Shaping a nanobody against a prenyltransferase toroid protein

A glutamate sits among leucines, an isoleucine and a phenylalanine on a mostly helical surface of the target, a prenyltransferase alpha-alpha toroid domain-containing protein from a Candidatus Bathyarchaeota archaeon. The site thus presents a charged hydrogen-bond acceptor in largely nonpolar surroundings.

The target sequence is: MLLKETLDYVRACEKPYGGFTVVPNTSTPYMEHVYYGVSTLNLLGGRLKYPNQTTELVLKCQNANSGFARSDVGISTFEDTFYAVSILKTIEERWLFA

The starting binder, a nanobody of 123 residues, is: QVQLQESGGGLVQAGDSLRLSCAASGRTFSKYAMGWFRQAPGKEREFVAASSRRTLSADSVKGRFTISRNNAKNTVYLQMNSLKPEDTAVYYCVARKTELLLQLRRPGNIDYWGQGTQVTVSS

In silico complex, binder last:
């Protein structure tokens, strides 16, 4: 059980158009999987390969009521809002400006 | 309610420098991030730079443009060096009430837009 191999697996879920998928061979990233991907990278000392693309993906999911949805089509939920804010704060505070 | 006043635009030659200023007026401003977008003829508005306690710039202008802020005056500046004809655009001052500077990267997340100032860079 090597942390390096776990990091490689997580990065296989990261998509060049932003976000993470639940497994490497699917294509649609949802907010919960983006949150878990970012959180796992942060815990393992890694960073996003595509931080600008992931930021754009997350921001597209914000609705007019300021909450976030699981995708760019959908209603805002507390869980997706928590995920989105956590993702953005990690990117901005821990990686972009650390 | 925030009102944004831009100044400093104009016509310059390639290689020149130009400094844009934007002052925010209104009753309160302490929680606003400020920045700049630009729009070239026939193109969409694009992010240039933003500032709060930190700064963020688009890759296309890194190393040439510097954003700075005077918090006491609620004023943001864009120092533009080594200007190129491709930098020709209307430059808009923008603001959003946020502590997450990344939110300024999308035009749809902007709360306030200035009227714009023209920057024209001739070859």
């Amino acid at each position: 059980m090597l942390l390096k191999e776990t990091l490689d697996y997580v990065r296989a879920c990261e998509k060049p158009y932003g976000g993470f998928t639940v497994v490497p061979n699917t294509s649609t990233p949802y907010m919960e999987h983006v949150y878990y991907g970012v959180s796992t990278l942060n815990l393992l000392g890694g960073r996003l390969k595509y931080p600008n693309q992931t930021t754009e993906l997350v921001l597209k999911c914000q609705n007019a009521n300021s909450g976030f949805a699981r995708s760019d089509v959908g209603i805002s939920t507390f869980e997706d809002t928590f995920y989105a804010v956590s993702i953005l704060k990690t990117i901005e505070e821990r990686w972009l400006f650390a | 309610q925030v009102q944004l006043q831009e100044s400093g635009g104009g016509l310059v030659q390639a290689g020149d420098s130009l400094r844009l200023s934007c002052a925010a007026s209104g009753r309160t401003f302490s929680k606003y991030a400020m920045g700049w977008f630009r729009q070239a003829p026939g193109k969409e508005r694009e992010f240039v730079a933003a500032s709060s306690r930190r700064t963020l710039s688009a890759d296309s202008v890194k190393g040439r443009f510097t954003i700075s802020r005077n918090n006491a005056k609620n004023t943001v500046y864009l120092q533009m060096n080594s200007l190129k004809p491709e930098d020709t655009a209307v430059y808009y001052c923008v603001a959003r009430k946020t502590e997450l500077l990344l939110q300024l990267r999308r035009p749809g997340n902007i709360d306030y837009w200035g009227q714009g100032t023209q920057v024209t860079v001739s070859s």

All structures are predicted, and all effects on binding are estimated from computed interface scores, not measured. Residues are numbered sequentially along each chain, without an antibody numbering scheme.

The starting nanobody engages mainly through its CDR3 loop. Its L100 lies against target L88 and K89, L101 against target F97, and L102 against target T55, I91 and the glutamate, E92. The backbones of L101 and L102 both hydrogen-bond to E92. Further along, binder Q103 and R106 meet target L59, with Q103 hydrogen-bonding to target Q62 and R106 forming a salt bridge to target E56. From CDR2, binder R54 rests on target F97. Each round mutates the baseline, meaning the best design so far.

Round 1 combines L100R, L101E and R105E, and the variant is inferior by the score. It cannot be placed reliably on the target, so its contacts are unknown. Two packing leucines become charged, while binder R105 had only grazed target N52. The loss of nonpolar surface is a plausible cause, although the three effects cannot be separated.

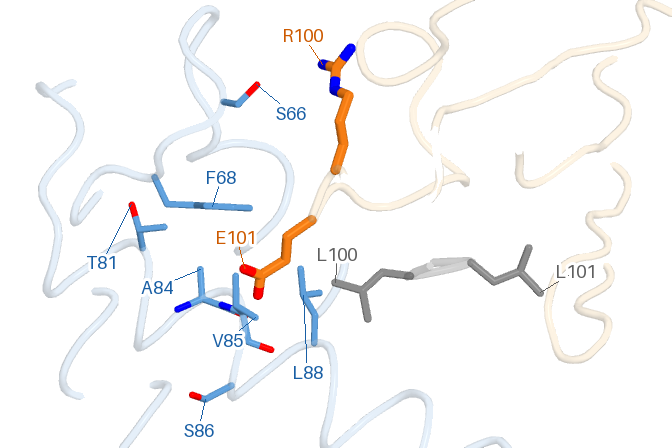
Binder L101E and L100R are overlaid on the earlier design's pose near target F68, V85 and L88, with old side chains gray, new ones orange and target residues blue. Throughout, dashed lines are the polar contacts of just the one model drawn; the text counts only contacts that most of the models share.

Round 2 makes Q103L, and the modelled interface improves. The glutamine lay against target L59 and hydrogen-bonded to Q62, whereas the leucine only brushes target L88. Binder N109 now bonds to Q62, and binder R106 loses both its salt bridge to target E56 and its contact with K60. These contacts do not readily explain the gain, which may come from the loop settling differently. Q103L enters the baseline.

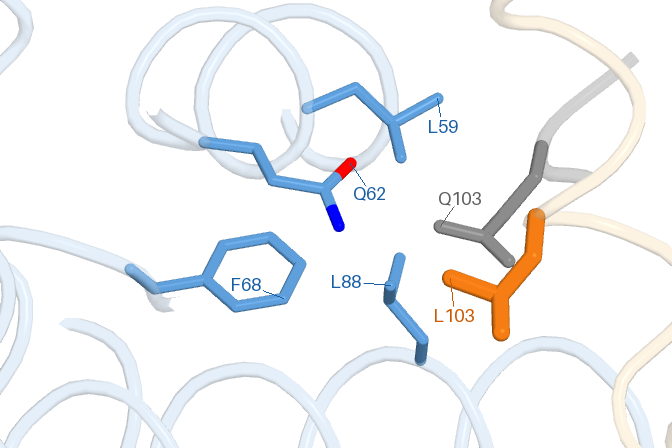
Binder Q103L is shown with target L59, Q62, F68 and L88.

Round 3 introduces R54I, E99V and L101H, which together are predicted to diminish binding. I54 keeps the contact with target F97 and adds E92, and V99 gains a backbone hydrogen bond to target K89. H101 retains the backbone bond to E92 and adds another hydrogen bond to it, but leaves F97. Binder L100 also trades target E92 for V85. The new polar bonds may not repay the loss of leucine against an aromatic ring.

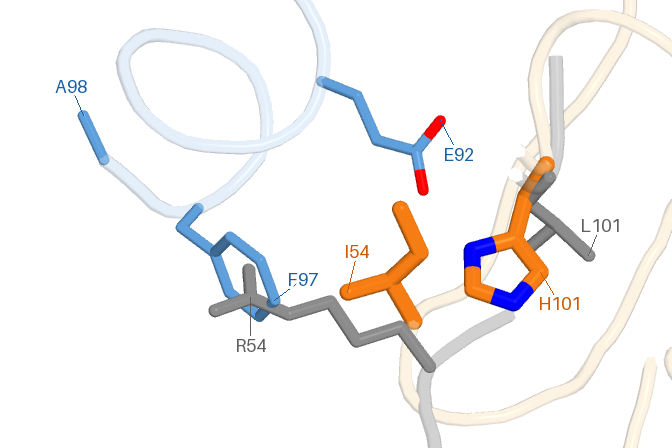
Binder R54I and L101H appear beside target E92, F97 and A98.

Round 4 makes L102F, and the modelled interface deteriorates sharply. In the baseline, this leucine nestles among target T55, L88, I91, E92 and L96 while its backbone bonds to E92. With phenylalanine, no dependable binding arrangement emerges. Both residues are hydrophobic, so the likely difficulty is fitting a broad, rigid ring into this enclosed space.

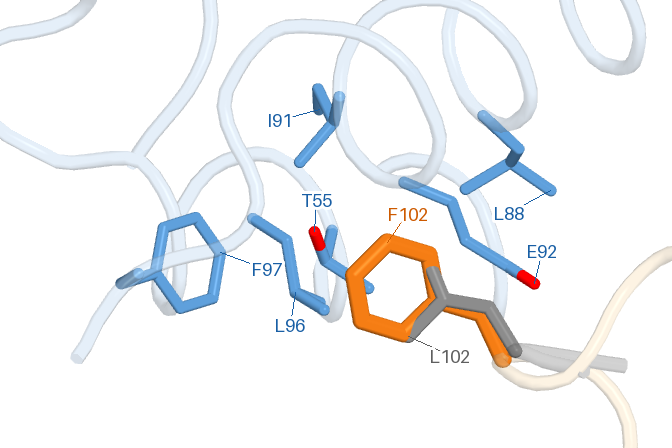
Binder L102F is shown among target T55, L88, I91, E92 and L96.

Round 5 tests R54W, and the score is essentially unchanged. Tryptophan lies on target F97 as arginine did. Either an indole or a guanidinium group can offer a flat face to an aromatic ring, which may explain the tie. The baseline keeps R54.

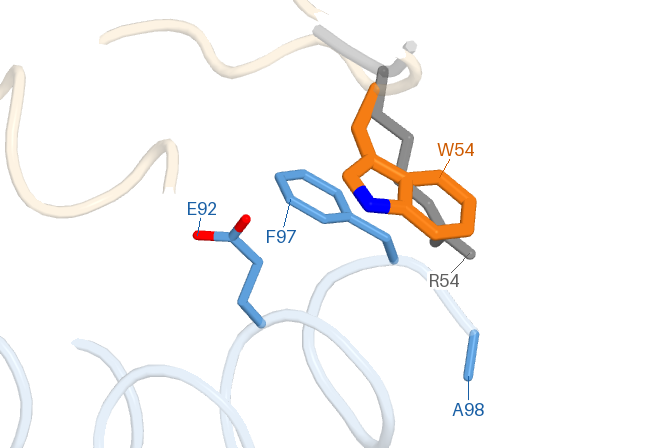
Binder R54W appears with target E92, F97 and A98.

Round 6 makes L101R, which is predicted to diminish binding greatly. The leucine covered target F97 and bonded through its backbone to E92, but the placement of the arginine variant is uncertain. A positive charge might seem attractive beside a glutamate. The outcome suggests that compact, nonpolar packing is worth more here than a possible salt bridge.

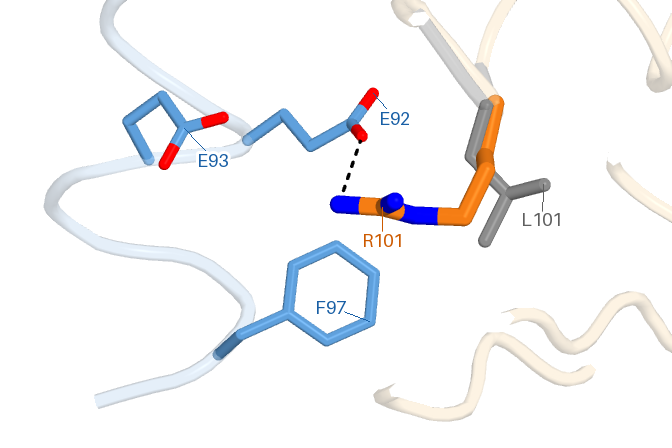
Binder L101R is shown near target E92, E93 and F97.

Round 7 tests R54K, and the variant is about level with the baseline by the score. Lysine preserves the contact with target F97, and a hydrogen bond appears between binder D59 and target N52 without evident benefit. Arginine, tryptophan and lysine all seem to have enough reach to serve at position 54. The mutation is not retained.

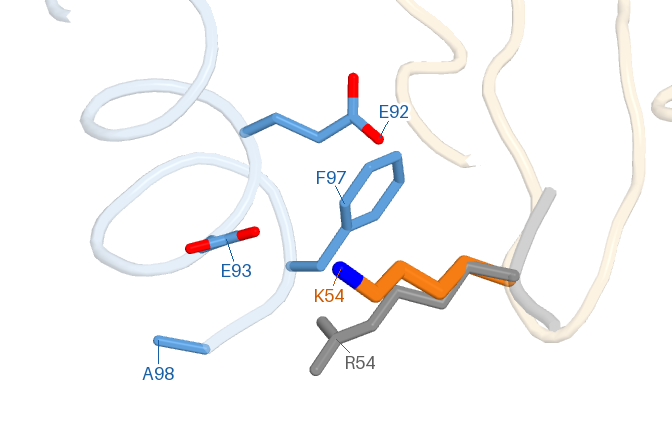
Binder R54K appears near target E92, E93, F97 and A98.

Round 8 makes L100W, and the result is inferior by the score. Leucine contacted target L88, K89 and E92. Tryptophan keeps the first two and reaches V85, but gives up E92. The larger side chain apparently suits this helix surface less well, despite having more area to bury.

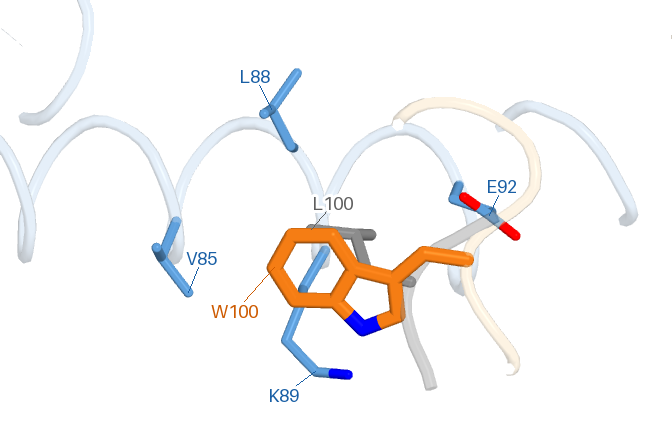
Binder L100W is shown with target V85, L88, K89 and E92.

Round 9 tests L100H, and the modelled interface deteriorates greatly. The leucine's packing against target L88, K89 and E92 gives way to a complex too uncertain to interpret. Lysine and glutamate have hydrocarbon stems that a leucine can lie against, and a polar ring is probably a poor substitute. Taken with the tryptophan result, this suggests a preference for an aliphatic side chain.

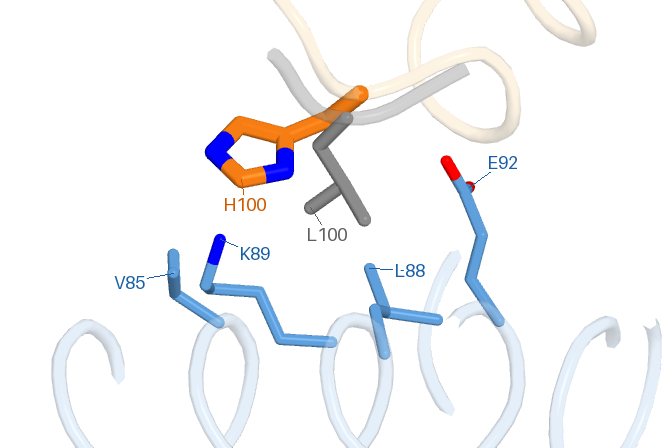
Binder L100H is overlaid on the earlier design's pose beside target V85, L88, K89 and E92.

Round 10 combines R54Y, L56A and L100T, and the variant is far inferior by the score. The prediction finds no convincing position for it. Binder R54 had rested on target F97, L56 had skimmed L96 and F97, and L100 had covered L88, K89 and E92. Shortening two leucines could remove useful nonpolar surface, but no single mutation can be blamed.

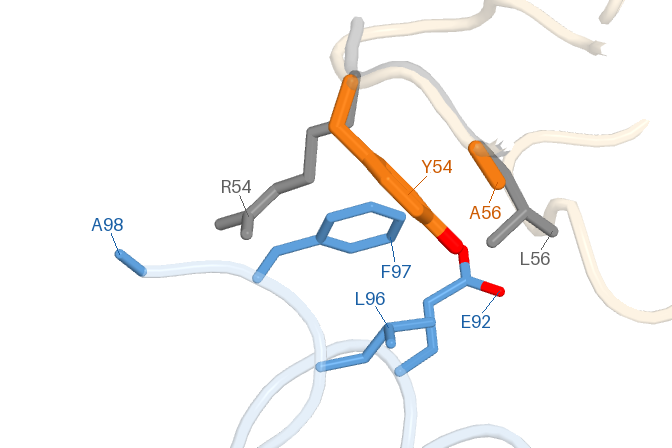
Binder R54Y and L56A are overlaid on the earlier design's pose near target E92, L96 and F97.

Round 11 makes L102N, and predicted binding holds roughly steady. Asparagine keeps the contacts with target T55 and E92, including the backbone bond, but loses L88, I91 and L96. It also adds a hydrogen bond to E92. Asparagine branches at the same carbon as leucine, so a similar shape together with the extra bond may offset the lost packing. The baseline keeps L102.

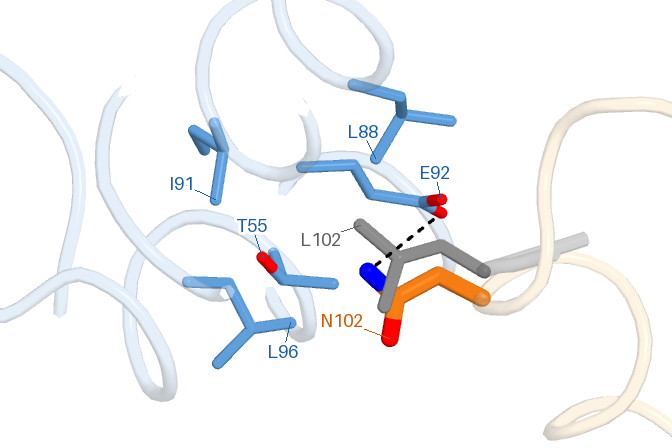
Binder L102N is shown among target T55, L88, I91, E92 and L96.

Round 12 introduces D59N, L100E and L102F, a set predicted to diminish binding severely. No trustworthy contacts can be assigned. Binder D59 had only a glancing contact with target N52, whereas both leucines were well packed. L102F was already very unfavorable alone, and a carboxylate at position 100 may add repulsion from target E92.

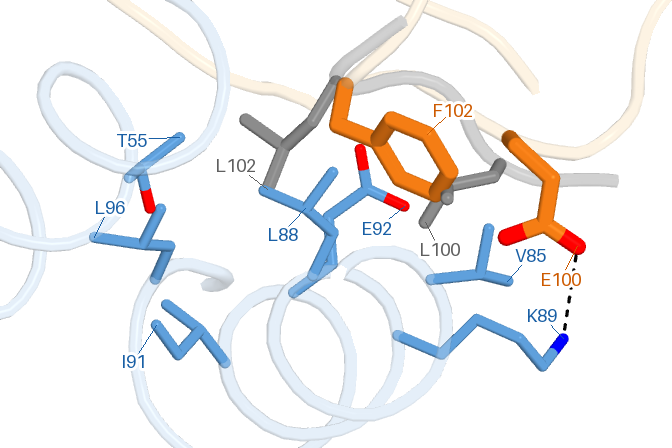
Binder L102F and L100E appear with target T55, L88, K89, I91 and E92.

Round 13 brings together binder T55S, D59L and L102H, and the modelled interface deteriorates markedly. The nanobody's position is again unresolved. Its T55 and D59 had been peripheral, just reaching target F97 and N52 respectively. Histidine puts a ring into the space between target T55 and I91, as phenylalanine did, which is a reasonable but untested explanation.

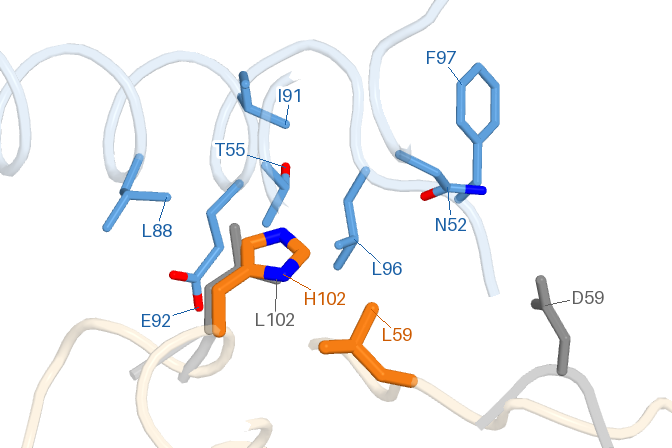
Binder L102H and D59L are shown with target N52, T55, I91, E92 and L96.

Round 14 combines R54K, L102I and N109Y, and the design is much inferior by the score. It yields no reliable complex. R54K was neutral alone, so suspicion falls on the other two. Isoleucine moves the branch of the enclosed leucine next to the backbone, and tyrosine removes the amide that bonded to target Q62. Either or both could be responsible.

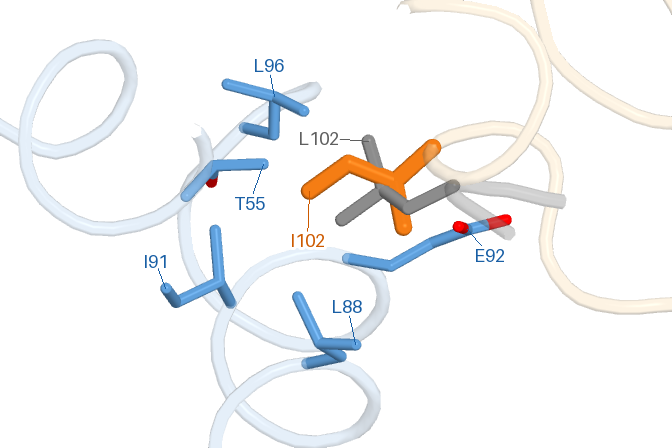
Binder L102I appears among target T55, L88, I91, E92 and L96.

Round 15 introduces binder T55D, R105Y and R106N, which together are predicted to boost binding greatly. D55, like the threonine before it, hardly reaches target F97. Y105 lies against target L59, which the arginine had only grazed. N106 preserves the packing on L59 and the hydrogen bond to its backbone, and adds a bond to target Q62. Binder D59 also bonds to target N52.

An aromatic face suits an exposed leucine, and a short amide can pair with glutamine while giving up less flexibility than arginine would. These are plausible reasons for the gain, but the credit belongs to the set. All three mutations join Q103L in the baseline.

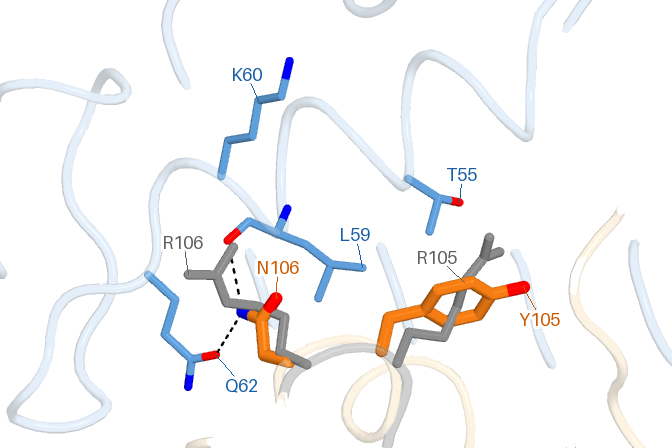
Binder R106N and R105Y are shown with target T55, L59, K60 and Q62.

Round 16 makes L102T, and the modelled interface deteriorates. Threonine keeps target T55 and the backbone bond to E92, and adds a hydrogen bond to E92, but no longer packs against L88, I91, E92 or L96. Binder L56 and Y105 gain contacts with target F97 and T55 respectively, while binder L101 leaves F97 and D59 loses its bond to N52. Asparagine also bonded to E92 and carried no penalty in the earlier baseline, so threonine's shorter, beta-branched shape may be the drawback.

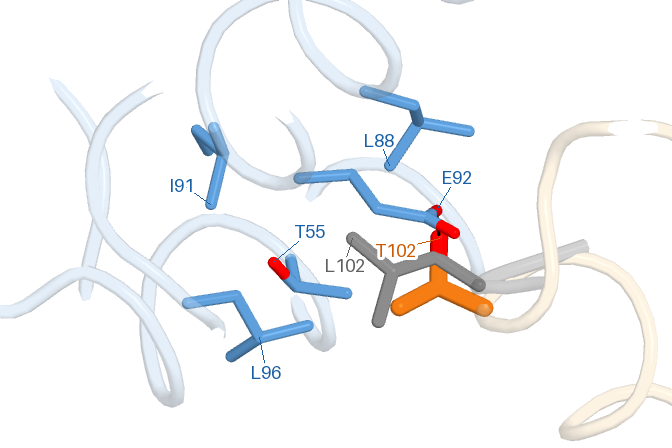
Binder L102T is shown among target T55, L88, I91, E92 and L96.

Round 17 tests L56Y, and the variant is far inferior by the score. The leucine only skimmed target L96 and F97, whereas tyrosine packs against both. The contacts do not explain the loss, and they show that more contact need not mean stronger predicted binding.

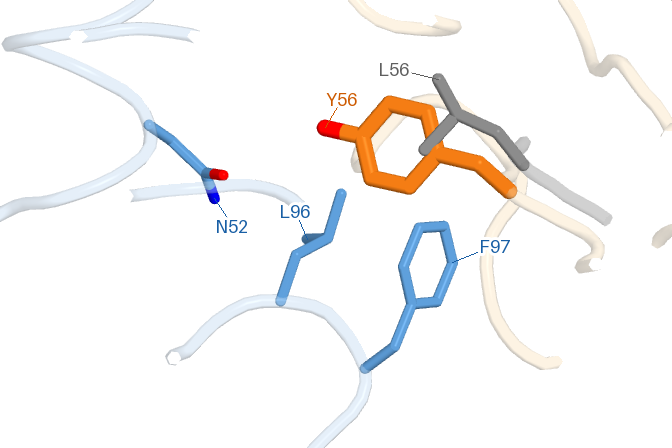
Binder L56Y appears beside target N52, L96 and F97.

Round 18 combines D59Y, L101F and Y105H, and the modelled interface deteriorates steeply. Y59 replaces the hydrogen bond to target N52 with packing on N52 and L96. F101 keeps its backbone bond but shifts its packing from target F97 to E92, while H105 stays on L59. In CDR2, binder L56 and S57 gain hydrogen bonds to the backbones of target A98 and E92 respectively, and R54 leaves F97. Stripping F97 of both packing partners may outweigh the additions, although the mutations are not tested separately.

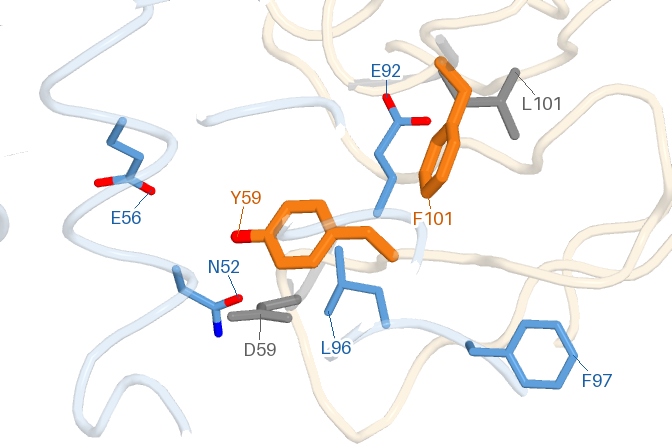
Binder L101F and D59Y are shown with target N52, E92, L96 and F97.

The best design overall is the baseline from round 15, carrying T55D, Q103L, R105Y and R106N. It is far superior to the start by the score, and its interface is predicted with moderate confidence.

Its sequence is: QVQLQESGGGLVQAGDSLRLSCAASGRTFSKYAMGWFRQAPGKEREFVAASSRRDLSADSVKGRFTISRNNAKNTVYLQMNSLKPEDTAVYYCVARKTELLLLLYNPGNIDYWGQGTQVTVSS

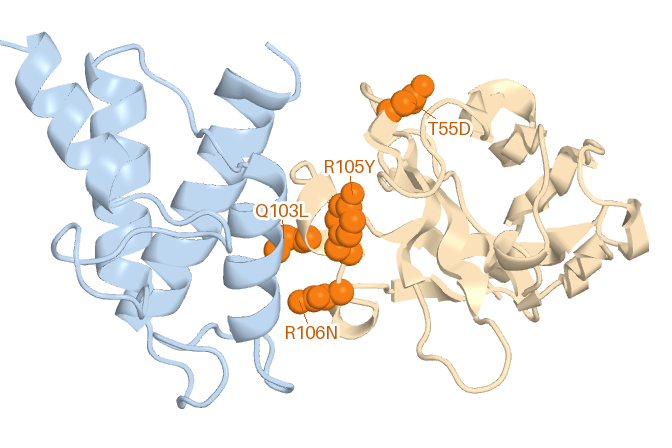
The whole final complex is shown with the target pale blue, the binder pale orange and the side chains that differ from the start as orange spheres.

Against this target, the predictions favor a CDR3 that offers the backbone of positions 101 and 102 to target E92 and surrounds it with medium-sized aliphatic side chains. Leucine is preferred at binder position 100, against target L88 and K89, and at 101, against F97. Position 102 favors leucine among target T55, L88, I91 and L96, although the similarly shaped asparagine is tolerated.

Near target L59 and Q62, the predictions favor leucine over glutamine at binder position 103. They also favor tyrosine at 105 and asparagine at 106, tested only together with D55, while N109 supplies a further bond to Q62. In CDR2, position 54 accepts arginine, lysine or tryptophan against target F97. The changes to avoid, by these predictions, are rings at binder positions 100 and 102, threonine at 102, arginine at 101 and tyrosine at 56. Other charged replacements at 100 and 101 are suspect, though they fare poorly only as parts of combinations and are never tried alone.